Biochemist: This site mixes exposed hydrophobic side chains with lysines and arginines, so how does a binder cover the greasy parts without stranding the charges? The target is toxin RelE3 from Methanocaldococcus jannaschii, and the binder is a nanobody.

Target sequence: MKVLFAKTFVKDLKHVPGHIRKRIKLIIEECQNSNSLNDLKLDIKKIKGYHNYYRIRVGNYRIGIEVNGDTIIFRRVLHRKSIYDYFP

Starting nanobody: QVQLVESGGGMVQPGGSLRLSCAASGFTLSDSYMSWVRRAPGKGPEWVSDIIAVSDFAWYADSVKGRFTISRDNAKNTLYLQMNSLKPEDTALYYCARRDLESPWTYGHWGQGTQVTVSS

Computed backbone of the complex, before any changes:
């Protein structure tokens, strides 16, 4: 799949611990190497009330993604206590 | 004002190396999603490499993987492209670009480009 990054995701990474950043890079690579969201072996849940927004669990952090055709846009990466205030 | 200035291009023989620089002003490079893009004569833009400057996340087109390395110096607010094992097919005008994050499928700002010519 094609992978893109929102400016907010890039800024969020400044506040993410190094061990979580390492796991995020692996998740991004898995997304790049897969043909669809269904082929991913990740803890993915659809955001209730939205068609094209999902979150991926990484320890105490959550990655907010938007899926548009064959493209995944990484929108946010926030602590699990914060993500519902800012994503979508 | 956002400004991007590329430099370091030139003429080189096949198998040679060049290091391109992109001096950024008007924004903080470490907050940015940056790309190198090239344009051969008579062709449209071709993506070369991306970097998320706040981290070590970097990606490359298949045609340059293993030969080119994107990097940055946040203190100098400067992006680099190290190009090794250059081929005639790498001949192009090379641009650094900041992605337009309101439309992640487009580039929001471009430099003037620096010419790389690979010929014997």
């Amino acid at each position: 799949m094609k992978v893109l990054f929102a400016k907010t995701f890039v800024k969020d990474l400044k506040h993410v611990p190094g061990h979580i950043r390492k796991r995020i890079k692996l998740i991004i690579e898995e997304c790049q190497n897969s043909n669809s969201l269904n082929d991913l072996k990740l803890d993915i849940k659809k955001i209730k009330g939205y068609h094209n927004y999902y979150r991926i669990r990484v320890g105490n952090y959550r990655i907010g993604i938007e899926v548009n055709g064959d493209t995944i846009i990484f929108r946010r990466v926030l602590h699990r206590k914060s993500i519902y205030d800012y994503f979508p | 004002q956002v400004q991007l200035v590329e430099s370091g291009g030139g003429m080189v023989q096949p198998g040679g190396s060049l290091r391109l620089s992109c001096a950024a002003s008007g924004f903080t490079l470490s907050d940015s999603y940056m790309s190198w893009v090239r344009r051969a004569p008579g062709k449209g833009p071709e993506w070369v490499s991306d970097i998320i400057a706040v981290s070590d996340f970097a990606w490359y087109a298949d045609s340059v993987k293993g030969r080119f390395t994107i990097s940055r110096d946040n203190a100098k607010n400067t992006l680099y492209l190290q190009m090794n094992s250059l081929k005639p097919e790498d001949t192009a005008l090379y641009y650094c670009a900041r992605r337009d994050l309101e439309s992640p499928w487009t580039y929001g700002h471009w430099g003037q480009g620096t010419q790389v010519t690979v010929s014997s």

Structural biologist: All the structures and binding effects here are computed estimates, which only experiments could confirm. Numbering is sequential along each chain, with no antibody scheme. Each step mutates the parent sequence, the best nanobody so far.

Biochemist: P104 in CDR3 rests against target L4. Tell me if P104R compromises predicted binding.

Structural biologist: It doesn't; it is predicted to strengthen it, and R104 enters the parent sequence. The arginine finds no steady partner and binder W105 leaves target T71, so the contacts don't explain the gain. Removing proline may let the loop relax.

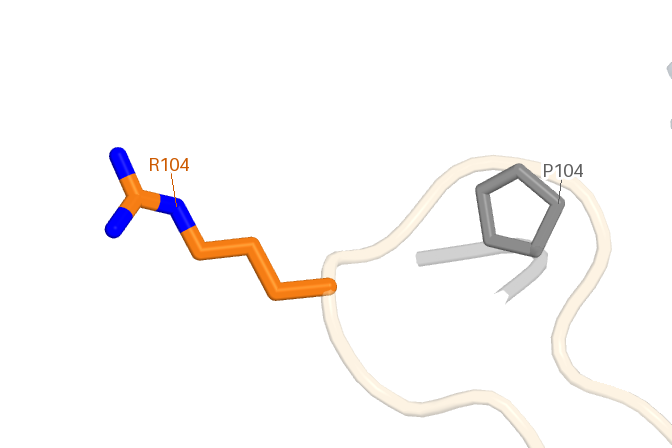
P104R, with the old binder overlaid on the new pose, the old side chain gray and the new orange; target residues, otherwise blue, are too distant to appear. Each close-up shows one of several predicted models, with close polar atoms joined by dashes; the discussion ignores those that don't recur across predictions.

Biochemist: V54 in CDR2 contacts target V10 and K14. Does V54I lose or gain modelled affinity?

Structural biologist: It loses affinity in the model, so valine stays. Isoleucine only grazes target V10, L13, K14 and R21, and binder I52 comes off target V10. The extra carbon may disturb the loop's seating.

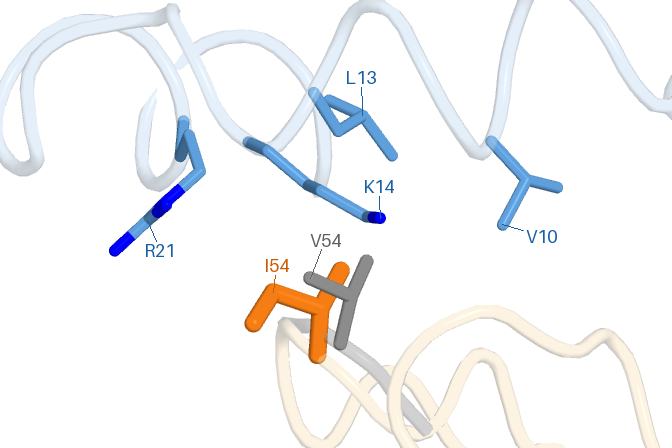
V54I beside target V10, L13, K14 and R21.

Biochemist: In CDR2, S55 brushes target L13 and R21, while W59 covers target F5, I28 and Q32, hydrogen bonding to the last. Verdict on S55A with W59Y?

Structural biologist: Neutral, by prediction, and neither is kept. Tyrosine covers the same residues without that bond, and alanine skims target L13. A new hydrogen bond from binder K65 to target N33 may compensate.

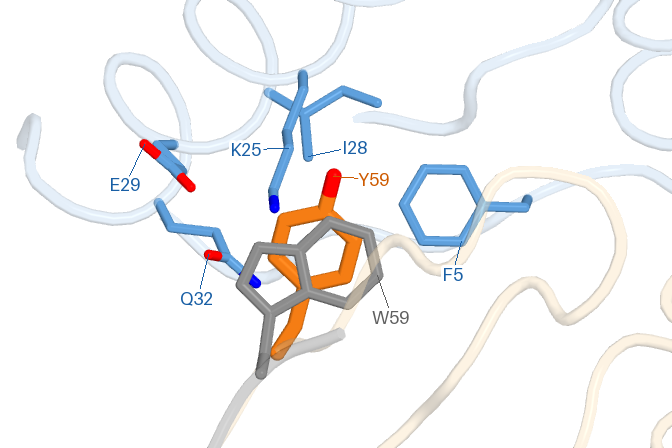
W59Y among target F5, I28 and Q32.

Biochemist: D31 in CDR1 forms a salt bridge with target K14, and S55 sits near target L13 and R21. Is D31E with S55F expected to compromise binding?

Structural biologist: Yes, predicted binding suffers, and both are dropped. The nanobody has no reliable placement, so I can't blame either the longer acid or the bulky ring.

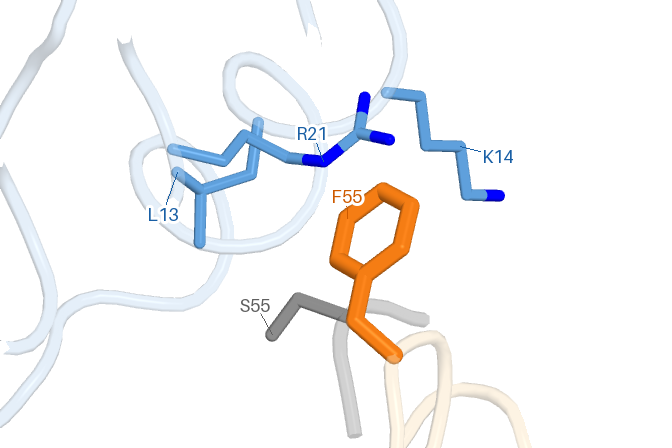
S55F with target L13, K14 and R21.

Biochemist: In CDR2, I52 contacts target F5 and V10, and F57 lies along target R21, I24, K25 and I28. Does computed affinity rise or fall with I52V and F57W?

Structural biologist: Computed affinity falls, and the parent sequence stands. No trustworthy pose emerges. Shrinking one hydrophobic side chain while enlarging another might spoil the fit, but that is conjecture.

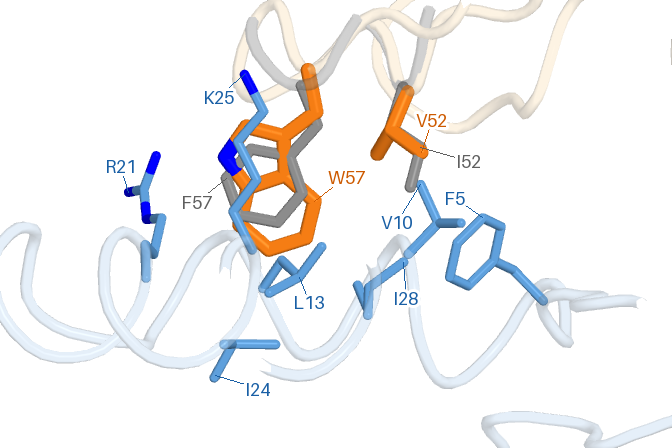
I52V and F57W with target F5, V10, R21, I24, K25 and I28.

Biochemist: S32 in CDR1 just reaches target V10. Verdict on S32M?

Structural biologist: Neutral in the model, so serine remains. Methionine reaches target K7 and binder L101 gains packing, but binder I52, F57 and W59 lose target V10, R21 and I28, respectively. The changes seem to cancel.

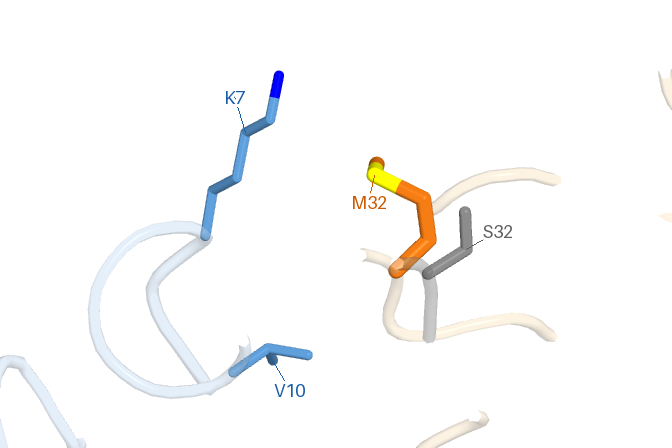
S32M near target K7 and V10.

Biochemist: Neither D100 nor W105 in CDR3 now touches the target steadily. Tell me if D100A with W105N compromises predicted binding.

Structural biologist: No, predicted binding strengthens slightly, and both join the parent sequence. Neither new residue has a steady contact. Binder L101 leaves target A6, but binder E102 gains a backbone-to-backbone hydrogen bond with target F5. Together the mutations may help CDR3 align with that strand.

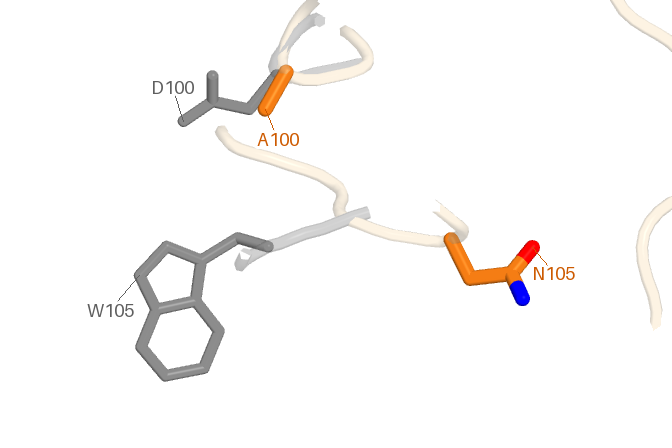
D100A and W105N, with the old binder overlaid on the new pose and no target residue near enough to draw.

Biochemist: Y33 in CDR1 leans on target F5, and V54 now meets target L13 and K14. Does Y33W with V54I lose or gain modelled affinity?

Structural biologist: Neither, by prediction, so both are set aside. Tryptophan adds target L4 and isoleucine keeps valine's partners, but binder E102 loses its backbone bond to target F5. Broader packing apparently comes at the cost of polar contacts.

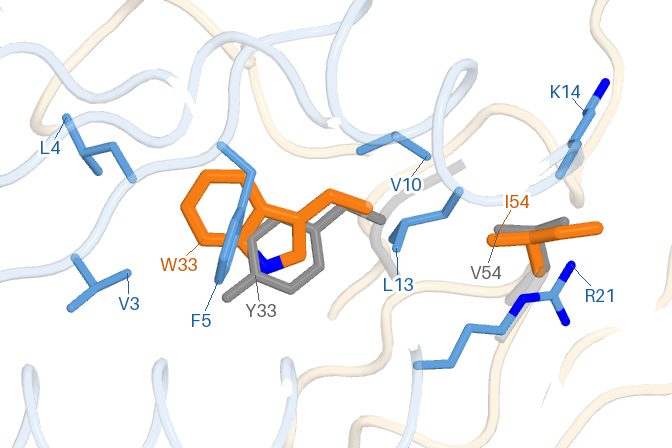
Y33W and V54I with target L4, F5, L13 and K14.

Biochemist: F57 now spans target L13, R21, I24, K25 and I28. Verdict on F57Y?

Structural biologist: Strongly detrimental in the prediction, and rejected. There is no dependable pose to inspect. Tyrosine adds only a hydroxyl, which may be costly to bury among aliphatic side chains.

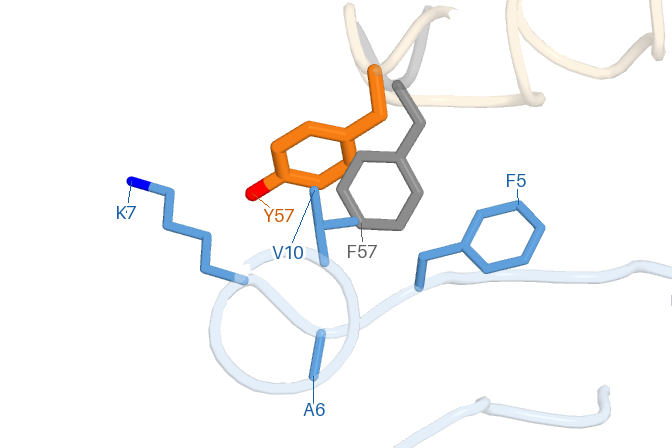
F57Y, with the old binder overlaid on the new pose, near target F5, A6, K7 and V10.

Biochemist: S55 still skims target L13 and R21. R104 now lies against the like-charged target K2, with a salt bridge to target D70 and a hydrogen bond to target T71. Does S55I with R104D compromise predicted binding?

Structural biologist: No, predicted binding is intact but no better, so neither is adopted. Aspartate pairs with target K2, swapping one salt bridge for another. Isoleucine covers target L13 and R21, while binder F57 loses both, plus target I24. These look like even trades.

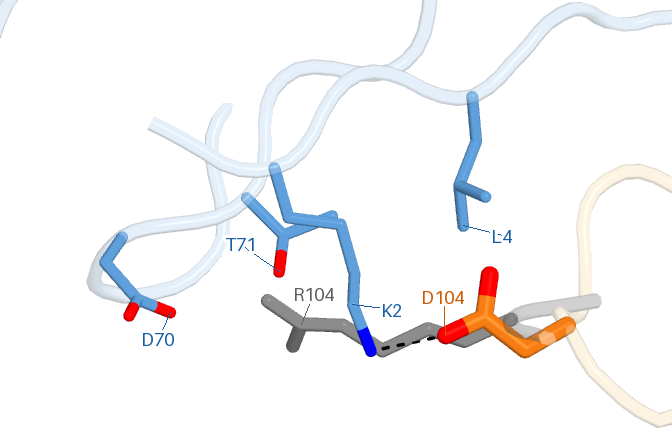
R104D with target K2, L4, D70 and T71.

Biochemist: L29 in CDR1 and A100 in CDR3 lack steady target contacts. Which way does computed affinity move with L29F and A100S?

Structural biologist: Computed affinity stays about level, and the parent sequence is unchanged. Neither replacement engages the target, which probably explains it, although nearby contacts shuffle.

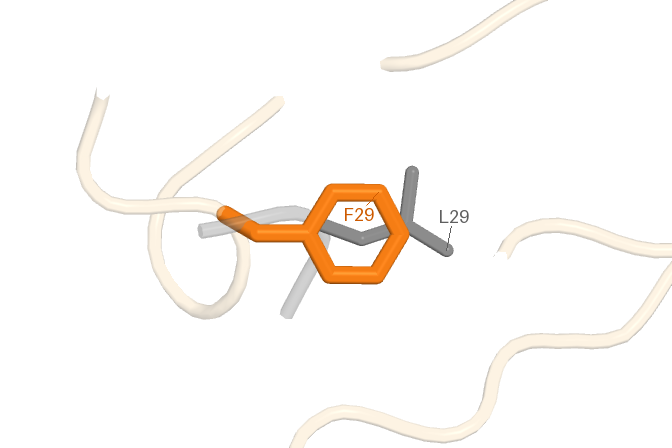
L29F, with no target residue close enough to show.

Biochemist: D31 still has its salt bridge to target K14. Verdict on D31W?

Structural biologist: Predicted to be highly detrimental, so aspartate stays. The model can't place this variant with confidence. A large neutral ring plausibly suits this lysine-rich helix much less than a small acid does.

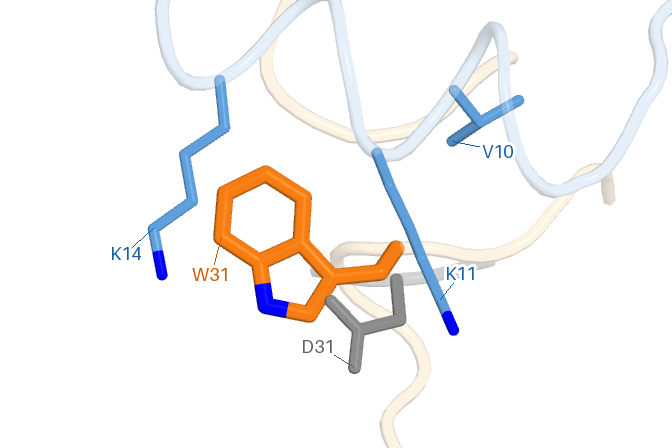
D31W beside target V10, K11 and K14.

Biochemist: F57 occupies its patch around target L13 and I24. E102 in CDR3 bonds to the backbone of target F5, touches target A6 and pairs with target R75. Tell me if F57D with E102Y compromises predicted binding.

Structural biologist: Yes, modelled binding weakens, and both are discarded. The nanobody adopts a different pose, with its D57 against target A6 and K7, hydrogen bonding to the latter's backbone, and its Y102 hardly reaching target G69. Losing a hydrophobic anchor and a salt bridge together probably unseats it.

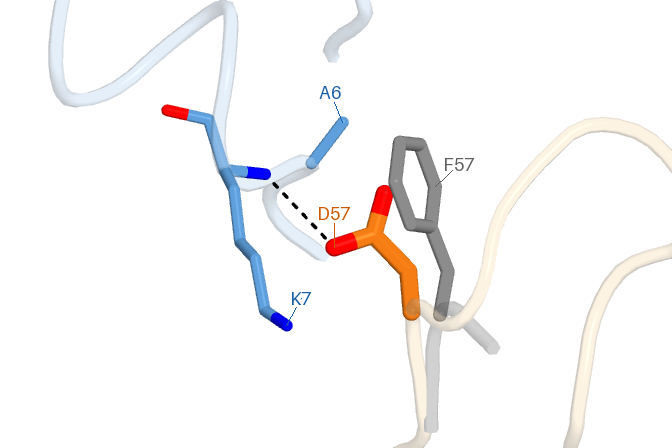
F57D, with the old binder overlaid on the new pose, beside target A6 and K7.

Biochemist: S30 in CDR1 grazes target K14, and F57 contacts target L13, R21, I24, K25 and I28. Does S30D with F57M lose or gain modelled affinity?

Structural biologist: It gains affinity in the model and becomes the parent sequence. Binder D30 takes over the salt bridge to target K14 from binder D31, which now rests on target K11. Methionine keeps target L13, R21 and K25, and binder A53 settles onto target V10 and L13. The added charge and the flexible side chain could both help; this step can't separate them.

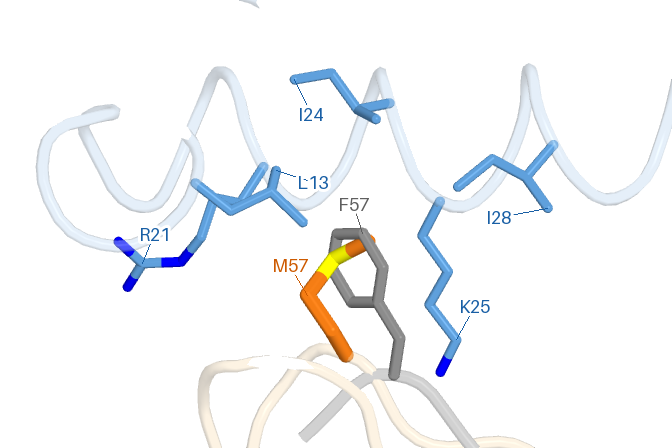
F57M among target L13, R21, I24, K25 and I28.

Biochemist: M57 lies on target L13, R21 and K25, and S103 in CDR3 brushes target L4. Verdict on M57F with S103G?

Structural biologist: Detrimental, by prediction, and not carried forward. The ring regains target I24 and I28, and glycine still brushes target L4, but binder W59 loses a hydrogen bond to target E29. Either the rigid ring or a looser CDR3 could be responsible.

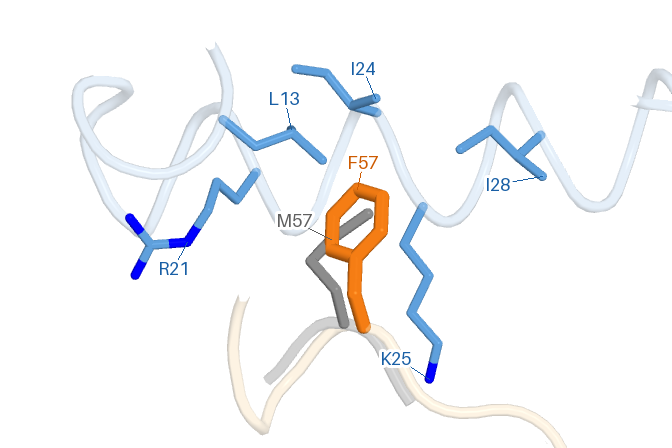
M57F with target L13, R21, I24, K25 and I28.

Biochemist: V54 now contacts target K14 and R21, with S103 still near target L4. Is V54I with S103G expected to compromise binding?

Structural biologist: Yes, predicted binding is much weaker, so neither stays. Isoleucine keeps only target K14, glycine's light contact is unchanged, and binder D30 loses its salt bridge. Isoleucine has been unfavorable alone and neutral alongside Y33W, so it may contribute in a way that depends on its neighbors.

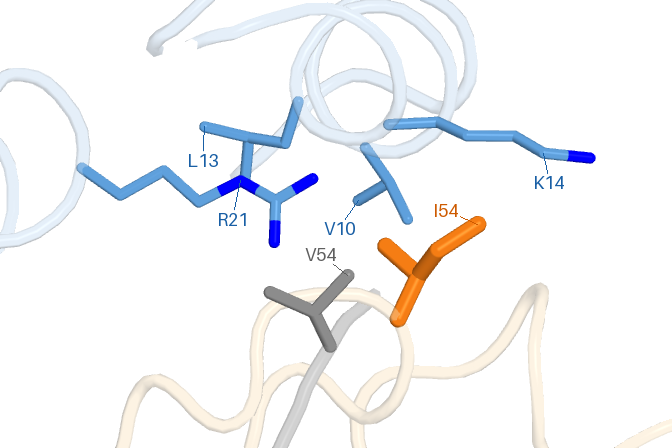
V54I near target V10, L13, K14 and R21.

Biochemist: M57 covers target L13, R21 and K25, while W59 lies on target K25, I28 and E29, hydrogen bonding to the last. Does computed affinity rise or fall with M57K and W59Y?

Structural biologist: Computed affinity falls sharply, and both are rejected. No pose is credible enough to read. I suspect repulsion between the lysine and target R21 and K25, since W59Y is tolerated in an earlier pair, but neither mutation is isolated.

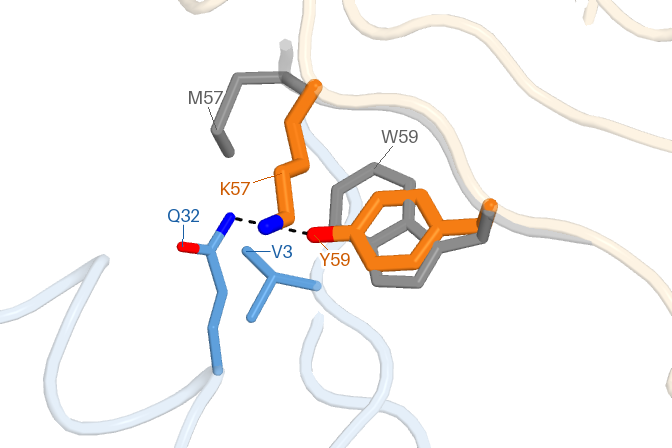
M57K and W59Y, with the old binder overlaid on the new pose, near target V3 and Q32.

Biochemist: With M57 still on target L13, R21 and K25, what is the verdict on M57F alone?

Structural biologist: Detrimental in the model, so methionine stays, now with evidence of its own. Phenylalanine adds target I24 and I28, yet binder A53 loses target L13. Methionine touches fewer residues but may let the rest of CDR2 sit better.

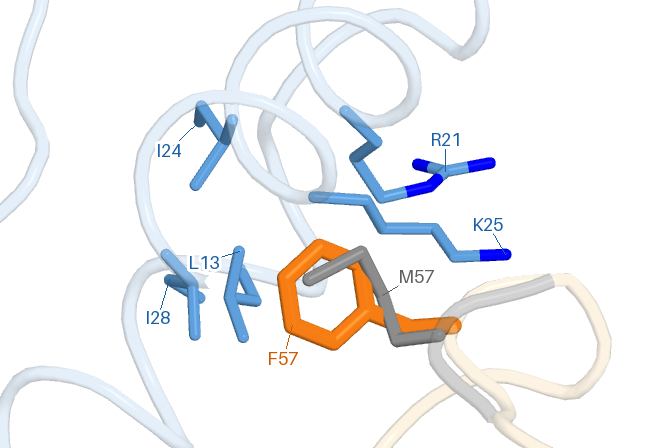
M57F beside target L13, R21, I24, K25 and I28.

Biochemist: D56 in CDR2 forms a salt bridge with target R21. Tell me if D56S compromises predicted binding.

Structural biologist: Yes, predicted binding is compromised, and aspartate is retained. Serine has no steady partner, and the CDR1 salt bridging shifts from binder D30 to D31. The acid probably helps hold CDR2 against this basic helix.

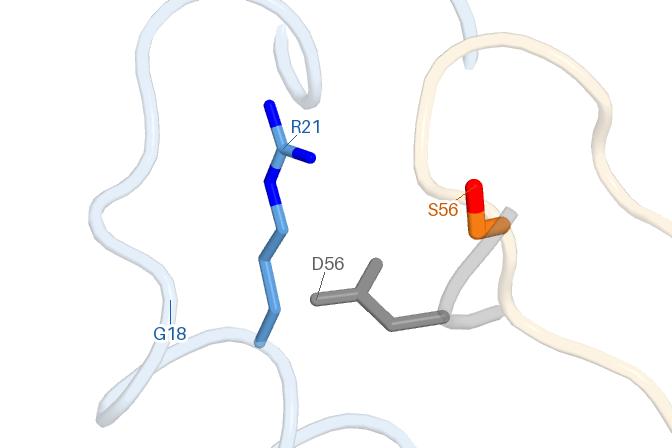
D56S near target G18 and R21.

Biochemist: Which design is best overall?

Structural biologist: The one carrying S30D, F57M, D100A, P104R and W105N. It is predicted to be far better than the start, with moderate confidence in its interface.

Final nanobody: QVQLVESGGGMVQPGGSLRLSCAASGFTLDDSYMSWVRRAPGKGPEWVSDIIAVSDMAWYADSVKGRFTISRDNAKNTLYLQMNSLKPEDTALYYCARRALESRNTYGHWGQGTQVTVSS

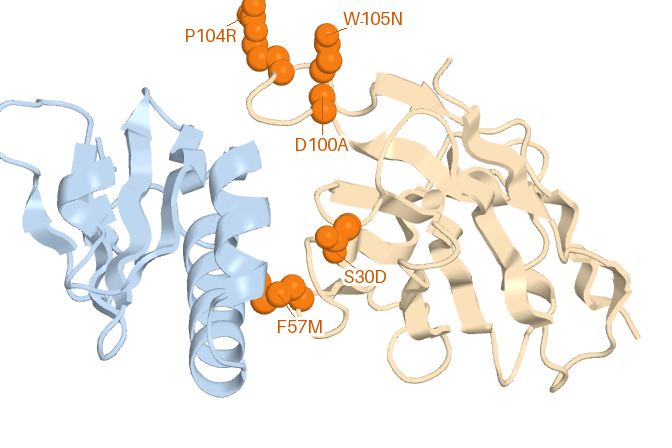
The whole final complex, with the target pale blue, the binder pale orange and side chains that differ from the start as orange spheres.

Biochemist: So what does this target want from a binder?

Structural biologist: The predictions favor acids facing its basic residues: binder D30 at target K14, binder D56 at target R21, and binder E102 at target R75, with a backbone bond to target F5 as well. Between them, binder Y33, I52 and L101 gather on target F5, while the small binder residues A53 and V54 fit against the helices. Flexible, nonpolar methionine does best at binder position 57, and binder W59 offers a ring to target I28 and a hydrogen bond to target E29. CDR3 can also benefit from mutations that make no direct contact.

The predictions disfavor tyrosine at binder position 57, tryptophan at 31 and loss of the acid at 56, and isoleucine at 54 never brings a gain. Charged residues or tryptophan at 57 also look risky, although that evidence comes only from paired mutations.